The starting design is an 81-residue minibinder that lays its second helix across the strands and neighbouring loops of its target, a thioesterase superfamily protein from Cyanobacteriota.

Target sequence: MTHRWFDYRFRVQPHHTDYSGVVWHGTYIQWMETARVECLRSLEFAFEEFVEAGYDLPVVDLQLRYHQPLTLGTEGLVRTRLDVKQRVKLTWLYEIYNTTPETPQLCITGHALLVPIDMTKRKIARRLPTKLQPMFDSLVEYFAA

Starting design: MRIIINLYRDGELVNRVIIEHEGPSPPTLSEAKAALKRKGLDSDMAEELAIEIAVAIIAAPGAKEIEFEVSVEDLEEEINQ

The two are predicted to dock like this:
Amino acid sequence: MTHRWFDYRFRVQPHHTDYSGVVWHGTYIQWMETARVECLRSLEFAFEEFVEAGYDLPVVDLQLRYHQPLTLGTEGLVRTRLDVKQRVKLTWLYEIYNTTPETPQLCITGHALLVPIDMTKRKIARRLPTKLQPMFDSLVEYFAA
Amino acid sequence: MRIIINLYRDGELVNRVIIEHEGPSPPTLSEAKAALKRKGLDSDMAEELAIEIAVAIIAAPGAKEIEFEVSVEDLEEEINQ
């Protein structure tokens, strides 16, 4: 069974790299976040309504495994998907490829764990207001297909 | 940092777990889980409580001591999903 992924394409620019033209580790984190944000936006996830209702969706844990570097001038792809096994914890899985060669090369694997927080109660939001629940259901439905 | 967890079942306090974490940074999930297991919690409970700790730290940035309450029923629900 194949999984549905969301793709975010990029090109390595000088500001992504160190003095030798190698992508520094913080850039990967930024690309991972950008891919997740773009994915949520494409699924019409209403961050503003969520925040206005007194909730937050922070990254609680972030892990990367570094297999091969990316360098200045190469083309890349971040692919991400939500692991839909759990309802409260949102584990986003990531793969980052160098797509410059004809056969893409896997460079980074990782995951980010996000947990909705009720900022008023300062605890995990295990149940959301009825008006906010559909946006989470749609997100889970998209990646369960 | 000192982390105080008050565990409730049916509205009654059934356990109070205190973790002392040394160092300039809050504990990682792995460190928190290990500390909870040393306090006698099983692996599944320790994993779920480590996430609760991470949330509490995020909700109180810069705190040297945090104290919060958790329902054992909620933890069991997460484990049994």

All structures and binding effects described here are computed predictions, not experimental measurements.

Along binder helix 2, I51, V55 and I58 meet a largely nonpolar surface that includes target P58, V60, L113, V115, I117 and I124, while binder A59 rests against target R122. Binder E48 forms a salt bridge with target K89, and binder E52, D74 and E78 do so with target R126. At the margins, binder L29 touches target D61 and binder Q81 touches target R87. Each step makes one or more substitutions in the template, the best binder design so far.

What does I51Y do in helix 2? The isoleucine lies against target K89 and L113. Predicted binding is essentially unchanged, and the template stays as it is. Tyrosine keeps both partners and reaches target V60, but binder I58 loses its contact with that valine, among other shifts. The gains and losses may cancel.

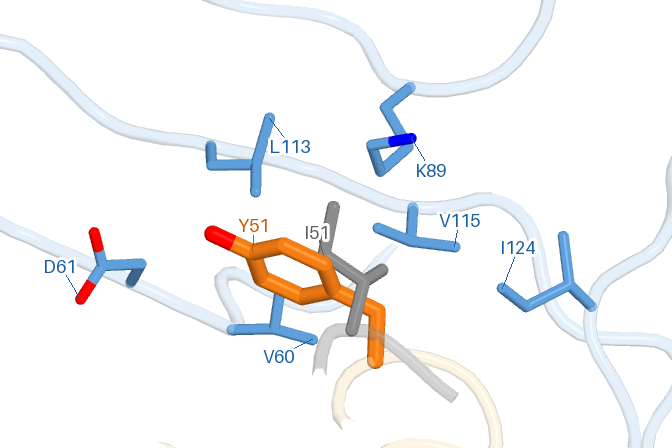
I51Y is shown near target V60, K89 and L113, with the old side chain in gray, the new one in orange and target residues in blue. These views use one predicted model apiece and draw its polar contacts as dashes; the description keeps to bonds found in a majority of the models.

How does A59L fare, further along the same helix? The alanine touches target R122 and makes a backbone hydrogen bond with it. The variant is a far better predicted binder and becomes the template. Leucine keeps those interactions and extends to target I117 and M119, although binder V55 loses touch with target K123. The larger side chain probably covers a hydrophobic patch that a methyl group cannot reach.

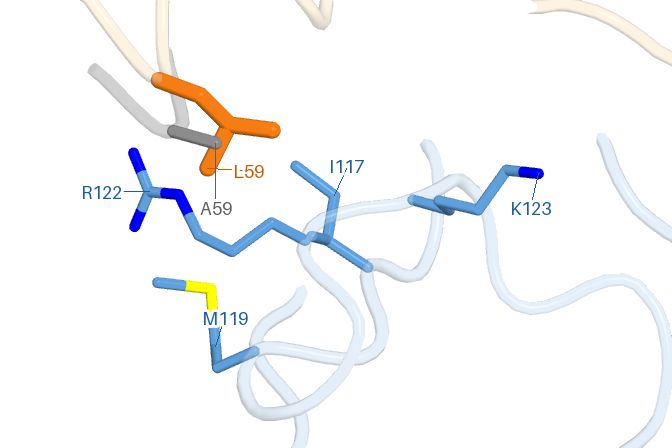
A59L is shown with target I117, M119, R122 and K123.

What happens with I58M/L59D/E69D? Binder I58 contacts target P58 and V60, binder L59 covers target I117, M119 and R122, and binder E69, in strand 3, grazes target K123. Predicted binding is reduced, so none of these is kept. The new M58 and D69 have the same partners as before, while D59 forms a salt bridge with target R122 but gives up I117 and M119. Losing that nonpolar cover is the likeliest cause, though this step does not isolate it.

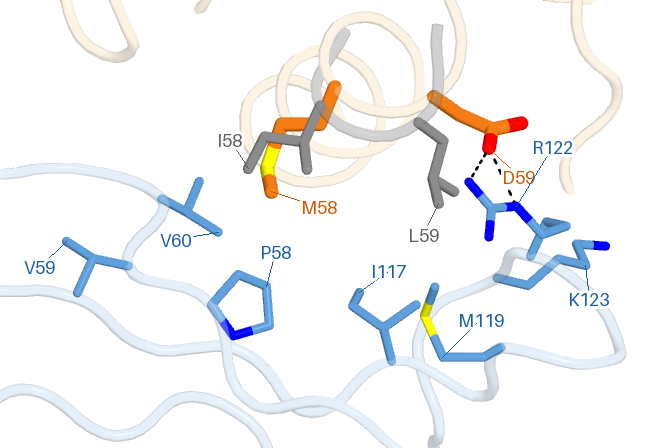
L59D and I58M are shown with target P58, V60, I117, M119 and R122.

What is the effect of E52Q? This helix 2 glutamate leans on target I124 and pairs with target R126. The result is a poorer predicted binder, and E52 stays. Glutamine loses the salt bridge and only skims target I124. Since the two side chains are similar in size, the negative charge is probably what matters.

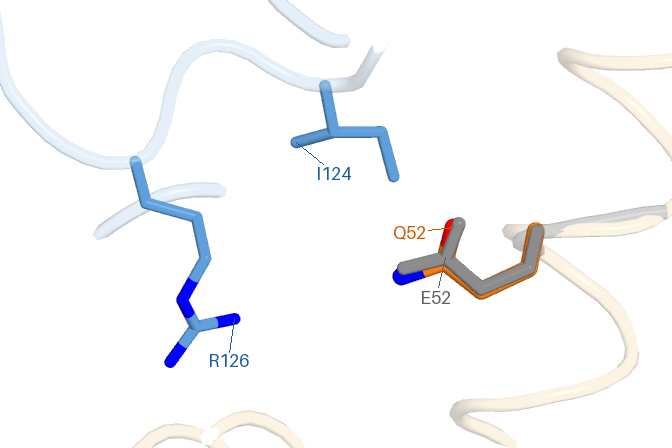
E52Q is shown beside target I124 and R126.

How does the binder's C-terminal end respond to D74S/E78D/Q81D? In helix 3, D74 and E78 both pair with target R126, and E78 also touches target V88. Binder Q81 now only brushes target Q86 and R87. Predicted binding is about the same, and the template is retained. Serine stays against target R126 without a salt bridge, binder D78 keeps its bridge but leaves target V88, and binder D81 remains peripheral. The remaining acids may be enough to satisfy the arginine.

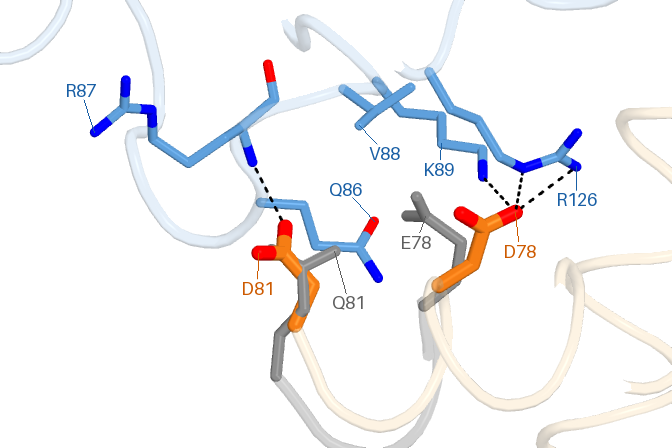
E78D and Q81D are shown with target Q86, R87, V88 and R126.

What comes of V55L, in the middle of the contact face? The valine sits among target V115, I117 and I124. Predicted binding is greatly reduced, and the substitution is dropped. Leucine keeps these neighbours and adds target V60, so the contacts alone do not explain the loss. One possibility is that the space already fits valine closely, and a longer side chain strains the seating of the helix.

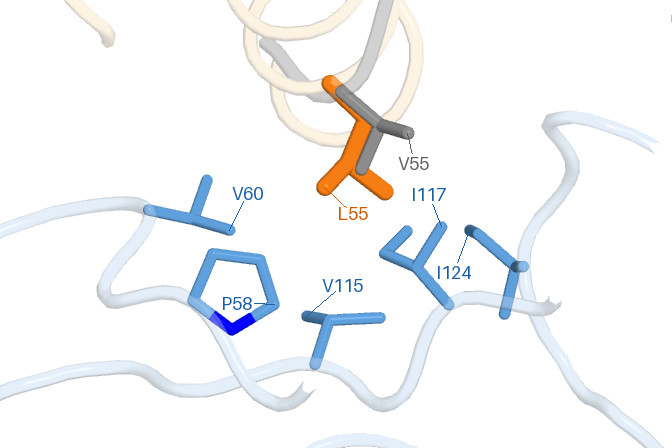
V55L is shown among target V60, V115, I117 and I124.

What does I51Y do now that the template carries L59? Binder I51 still rests on target K89 and L113. This time the variant is a poorer predicted binder, so isoleucine stays. Tyrosine touches the same residues but does not reach target V60 as it does in the first step. Perhaps a helix held by L59 has less freedom to accommodate the ring. The effect of a substitution can depend on the design that receives it.

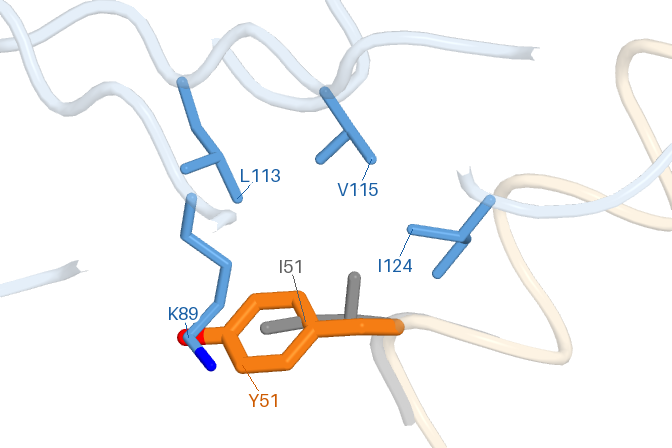
I51Y is shown with target K89, L113, V115 and I124.

What follows from the charge reversal E69R? The strand 3 glutamate has only a glancing contact with target K123. There is no appreciable change in predicted binding, and the template keeps E69. Arginine finds no lasting partner on the target, which suggests that this position is too far out for its charge to count for much.

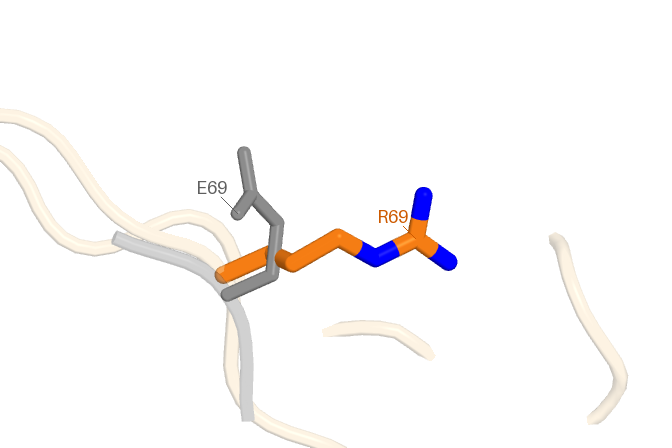
E69R is shown with no target residue close enough to be drawn.

How does E52Q/E69Q/E78K turn out? Binder E52 and E78 both bridge to target R126 and touch target I124 and V88 respectively, while binder E69 lies at the fringe of target K123. Predicted binding is reduced, and the set is discarded. Both bridges disappear, and binder K78 puts a positive charge beside the arginine. Binder E48 picks up a bridge to target R126, apparently without making up the difference. Since E52Q is unfavorable alone, the lysine's share of the loss is uncertain.

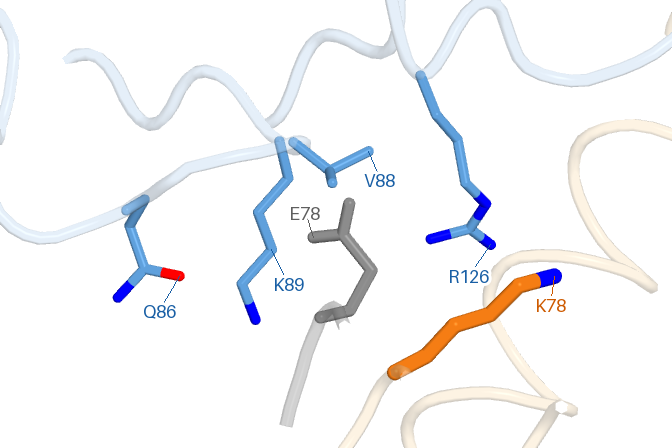
E78K is shown near target V88, K89 and R126.

What about Q81W, at the tip of the chain? The glutamine makes light contact with target Q86 and R87. The variant is neither a better nor a poorer predicted binder and is not adopted. Tryptophan spreads over target K85, Q86 and R87, and binder E78 gains a hydrogen bond to the backbone of target V88. Added contact may be worth little at a chain end that is likely to be mobile.

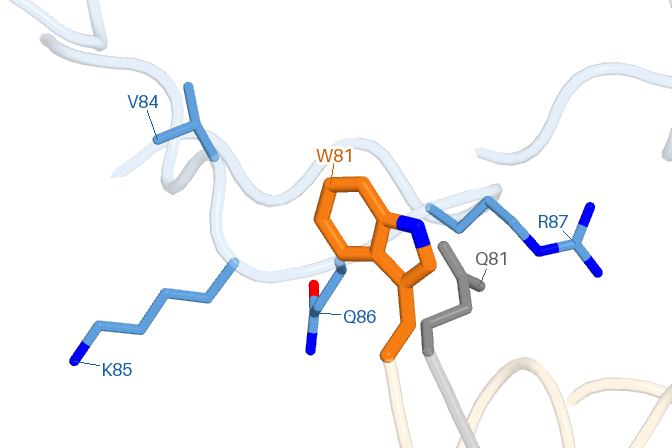
Q81W is shown with target V84, K85, Q86 and R87.

What results from I51T/L59D/E78V? Binder I51 meets target K89 and L113, binder L59 meets target I117, M119 and R122, and binder E78 touches target V88 while pairing with target R126. This is a far poorer predicted binder, and the template stands. Threonine loses target L113, aspartate holds only a salt bridge to target R122, and valine touches target R126 without balancing its charge. Weakening several parts of the interface at once probably explains the size of the drop, but the individual shares are unknown.

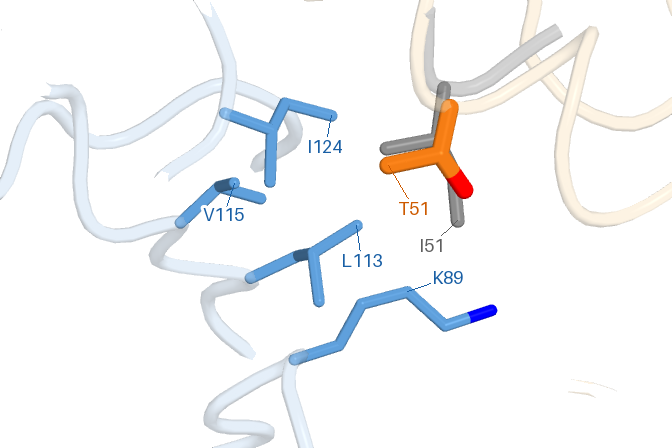
I51T is shown with target K89, L113, V115 and I124.

How does helix 2 take A54F? The alanine just reaches target V60. Predicted binding is sharply reduced, so the ring is not carried forward. Phenylalanine does settle against target V60, and other contacts shift: binder I58 gains target I117, while binder V55 loses target V115. The ring may be too bulky for the gap, nudging the helix out of its preferred position.

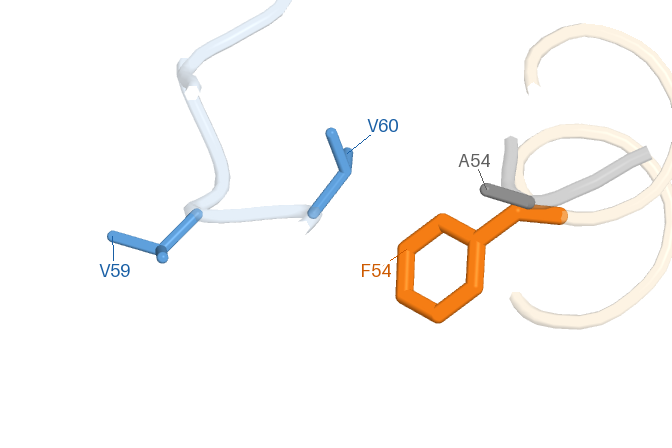
A54F is shown beside target V59 and V60.

What does E52Y/V55L/Q81Y bring? Binder E52 engages target I124 and R126, binder V55 nestles among target V115, I117 and I124, and binder Q81 lies loosely by target Q86 and R87. The combination is a much poorer predicted binder and is set aside. Binder Y52 replaces the salt bridge with a hydrogen bond, L55 trades target V115 for target V60, and Y81 rests on target R87. Binder L59 also loses target I117. V55L alone causes a large loss and could account for much of this one, with the missing charge at position 52 perhaps contributing.

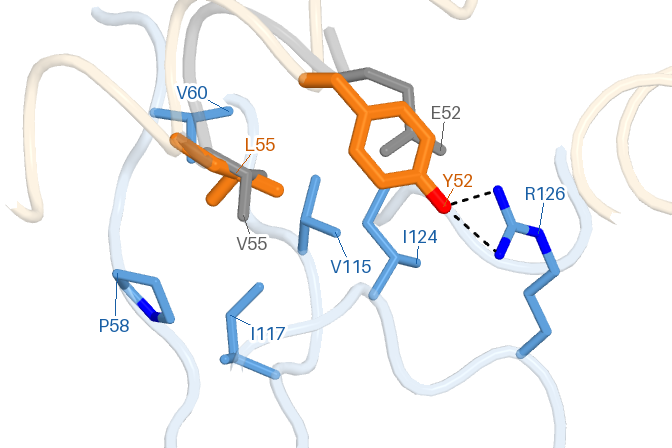
V55L and E52Y are shown with target V60, V115, I117, I124 and R126.

What happens in helix 3 with D74W? The aspartate lies against target R126 and forms a salt bridge with it. Predicted binding is reduced, and D74 is retained. Tryptophan still touches the arginine but cannot pair with its charge. Serine also lacks that bridge in the earlier, neutral D74S/E78D/Q81D step, so the bulk of the ring may matter along with the lost charge.

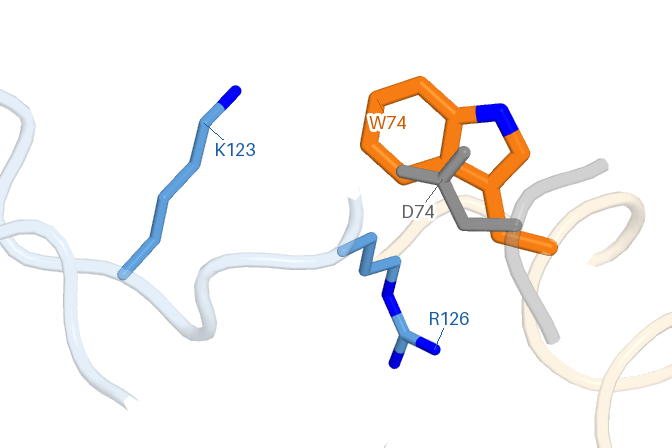
D74W is shown with target K123 and R126.

How does A54I/A60N/Q81S compare with the template? Binder A54 is in slight contact with target V60, binder A60 in the loop after helix 2 has no steady partner, and binder Q81 skims target Q86 and R87. Predicted binding is improved, and all three substitutions enter the template. Isoleucine sits against target V60, asparagine hydrogen-bonds to target R122, and serine touches target R87. Binder I54 plausibly fills a gap that phenylalanine overfills, and the new hydrogen bond may help, but no single substitution can be credited.

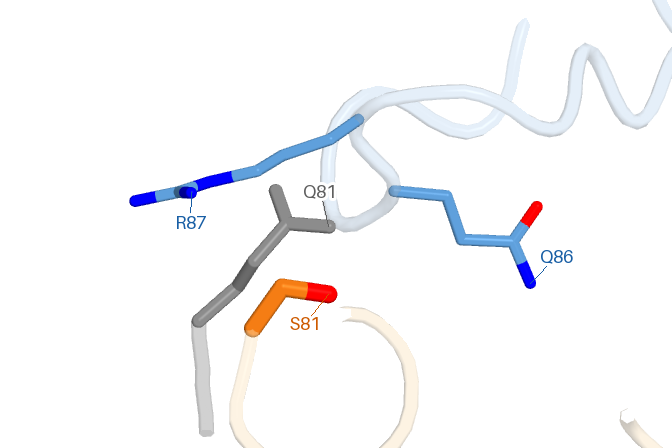
Q81S is shown beside target Q86 and R87.

What is the effect of I5A, in the binder's first strand? The isoleucine has no sustained contact with the target. The variant is a better predicted binder and becomes the template. Alanine has no such contact either, so the interface contacts offer no explanation. A subtle change in the binder's own packing is one possibility.

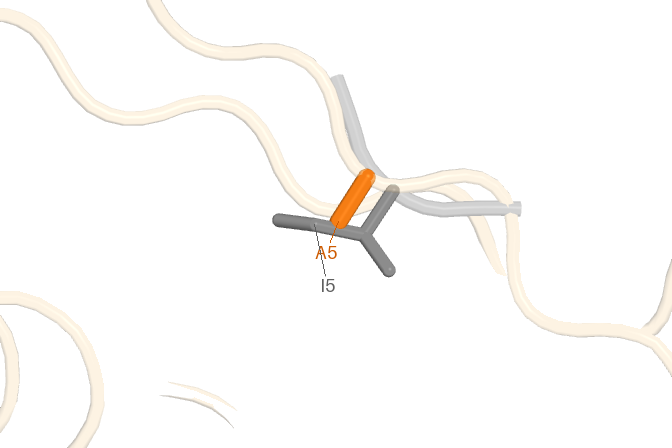
I5A is shown with no target residue near enough to be drawn.

The best design overall carries I5A/A54I/A59L/A60N/Q81S and is a far better predicted binder than the start, with a confidently modelled interface.

Final design: MRIIANLYRDGELVNRVIIEHEGPSPPTLSEAKAALKRKGLDSDMAEELAIEIIVAIILNPGAKEIEFEVSVEDLEEEINS

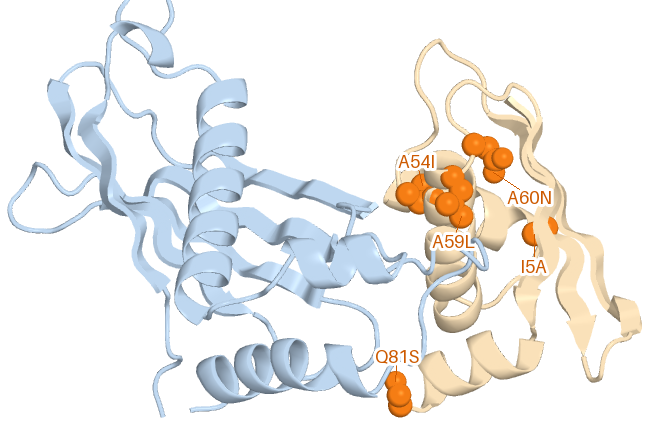
The whole final complex is shown with the target in pale blue, the binder in pale orange and the side chains that differ from the start as orange spheres.

What, then, does this target want from a binder? The predictions favor a helix with aliphatic side chains sized to the surface beneath them. Leucine at binder position 59, reaching target I117 and M119, gives the clearest single gain. Isoleucine at 51 suits target K89 and L113, valine at 55 fits beside target I117 and I124, and isoleucine at 58 covers target P58. Isoleucine at 54 and a hydrogen-bonding asparagine at 60 are favored as part of a set with serine at 81.

Around this nonpolar face, the predictions favor acids opposite the target's basic residues: binder E48 by target K89, and binder E52, supported by D74 and E78, by target R126. They disfavor leucine at 55, aromatic rings at 54 and 74, tyrosine at 51 once L59 is present, and loss of the charge at 52. Combinations that put aspartate at 59 or remove the acid at 78 also fare poorly. Binder positions 69 and 81 appear tolerant, and across the interface a close fit seems to matter more than added contact.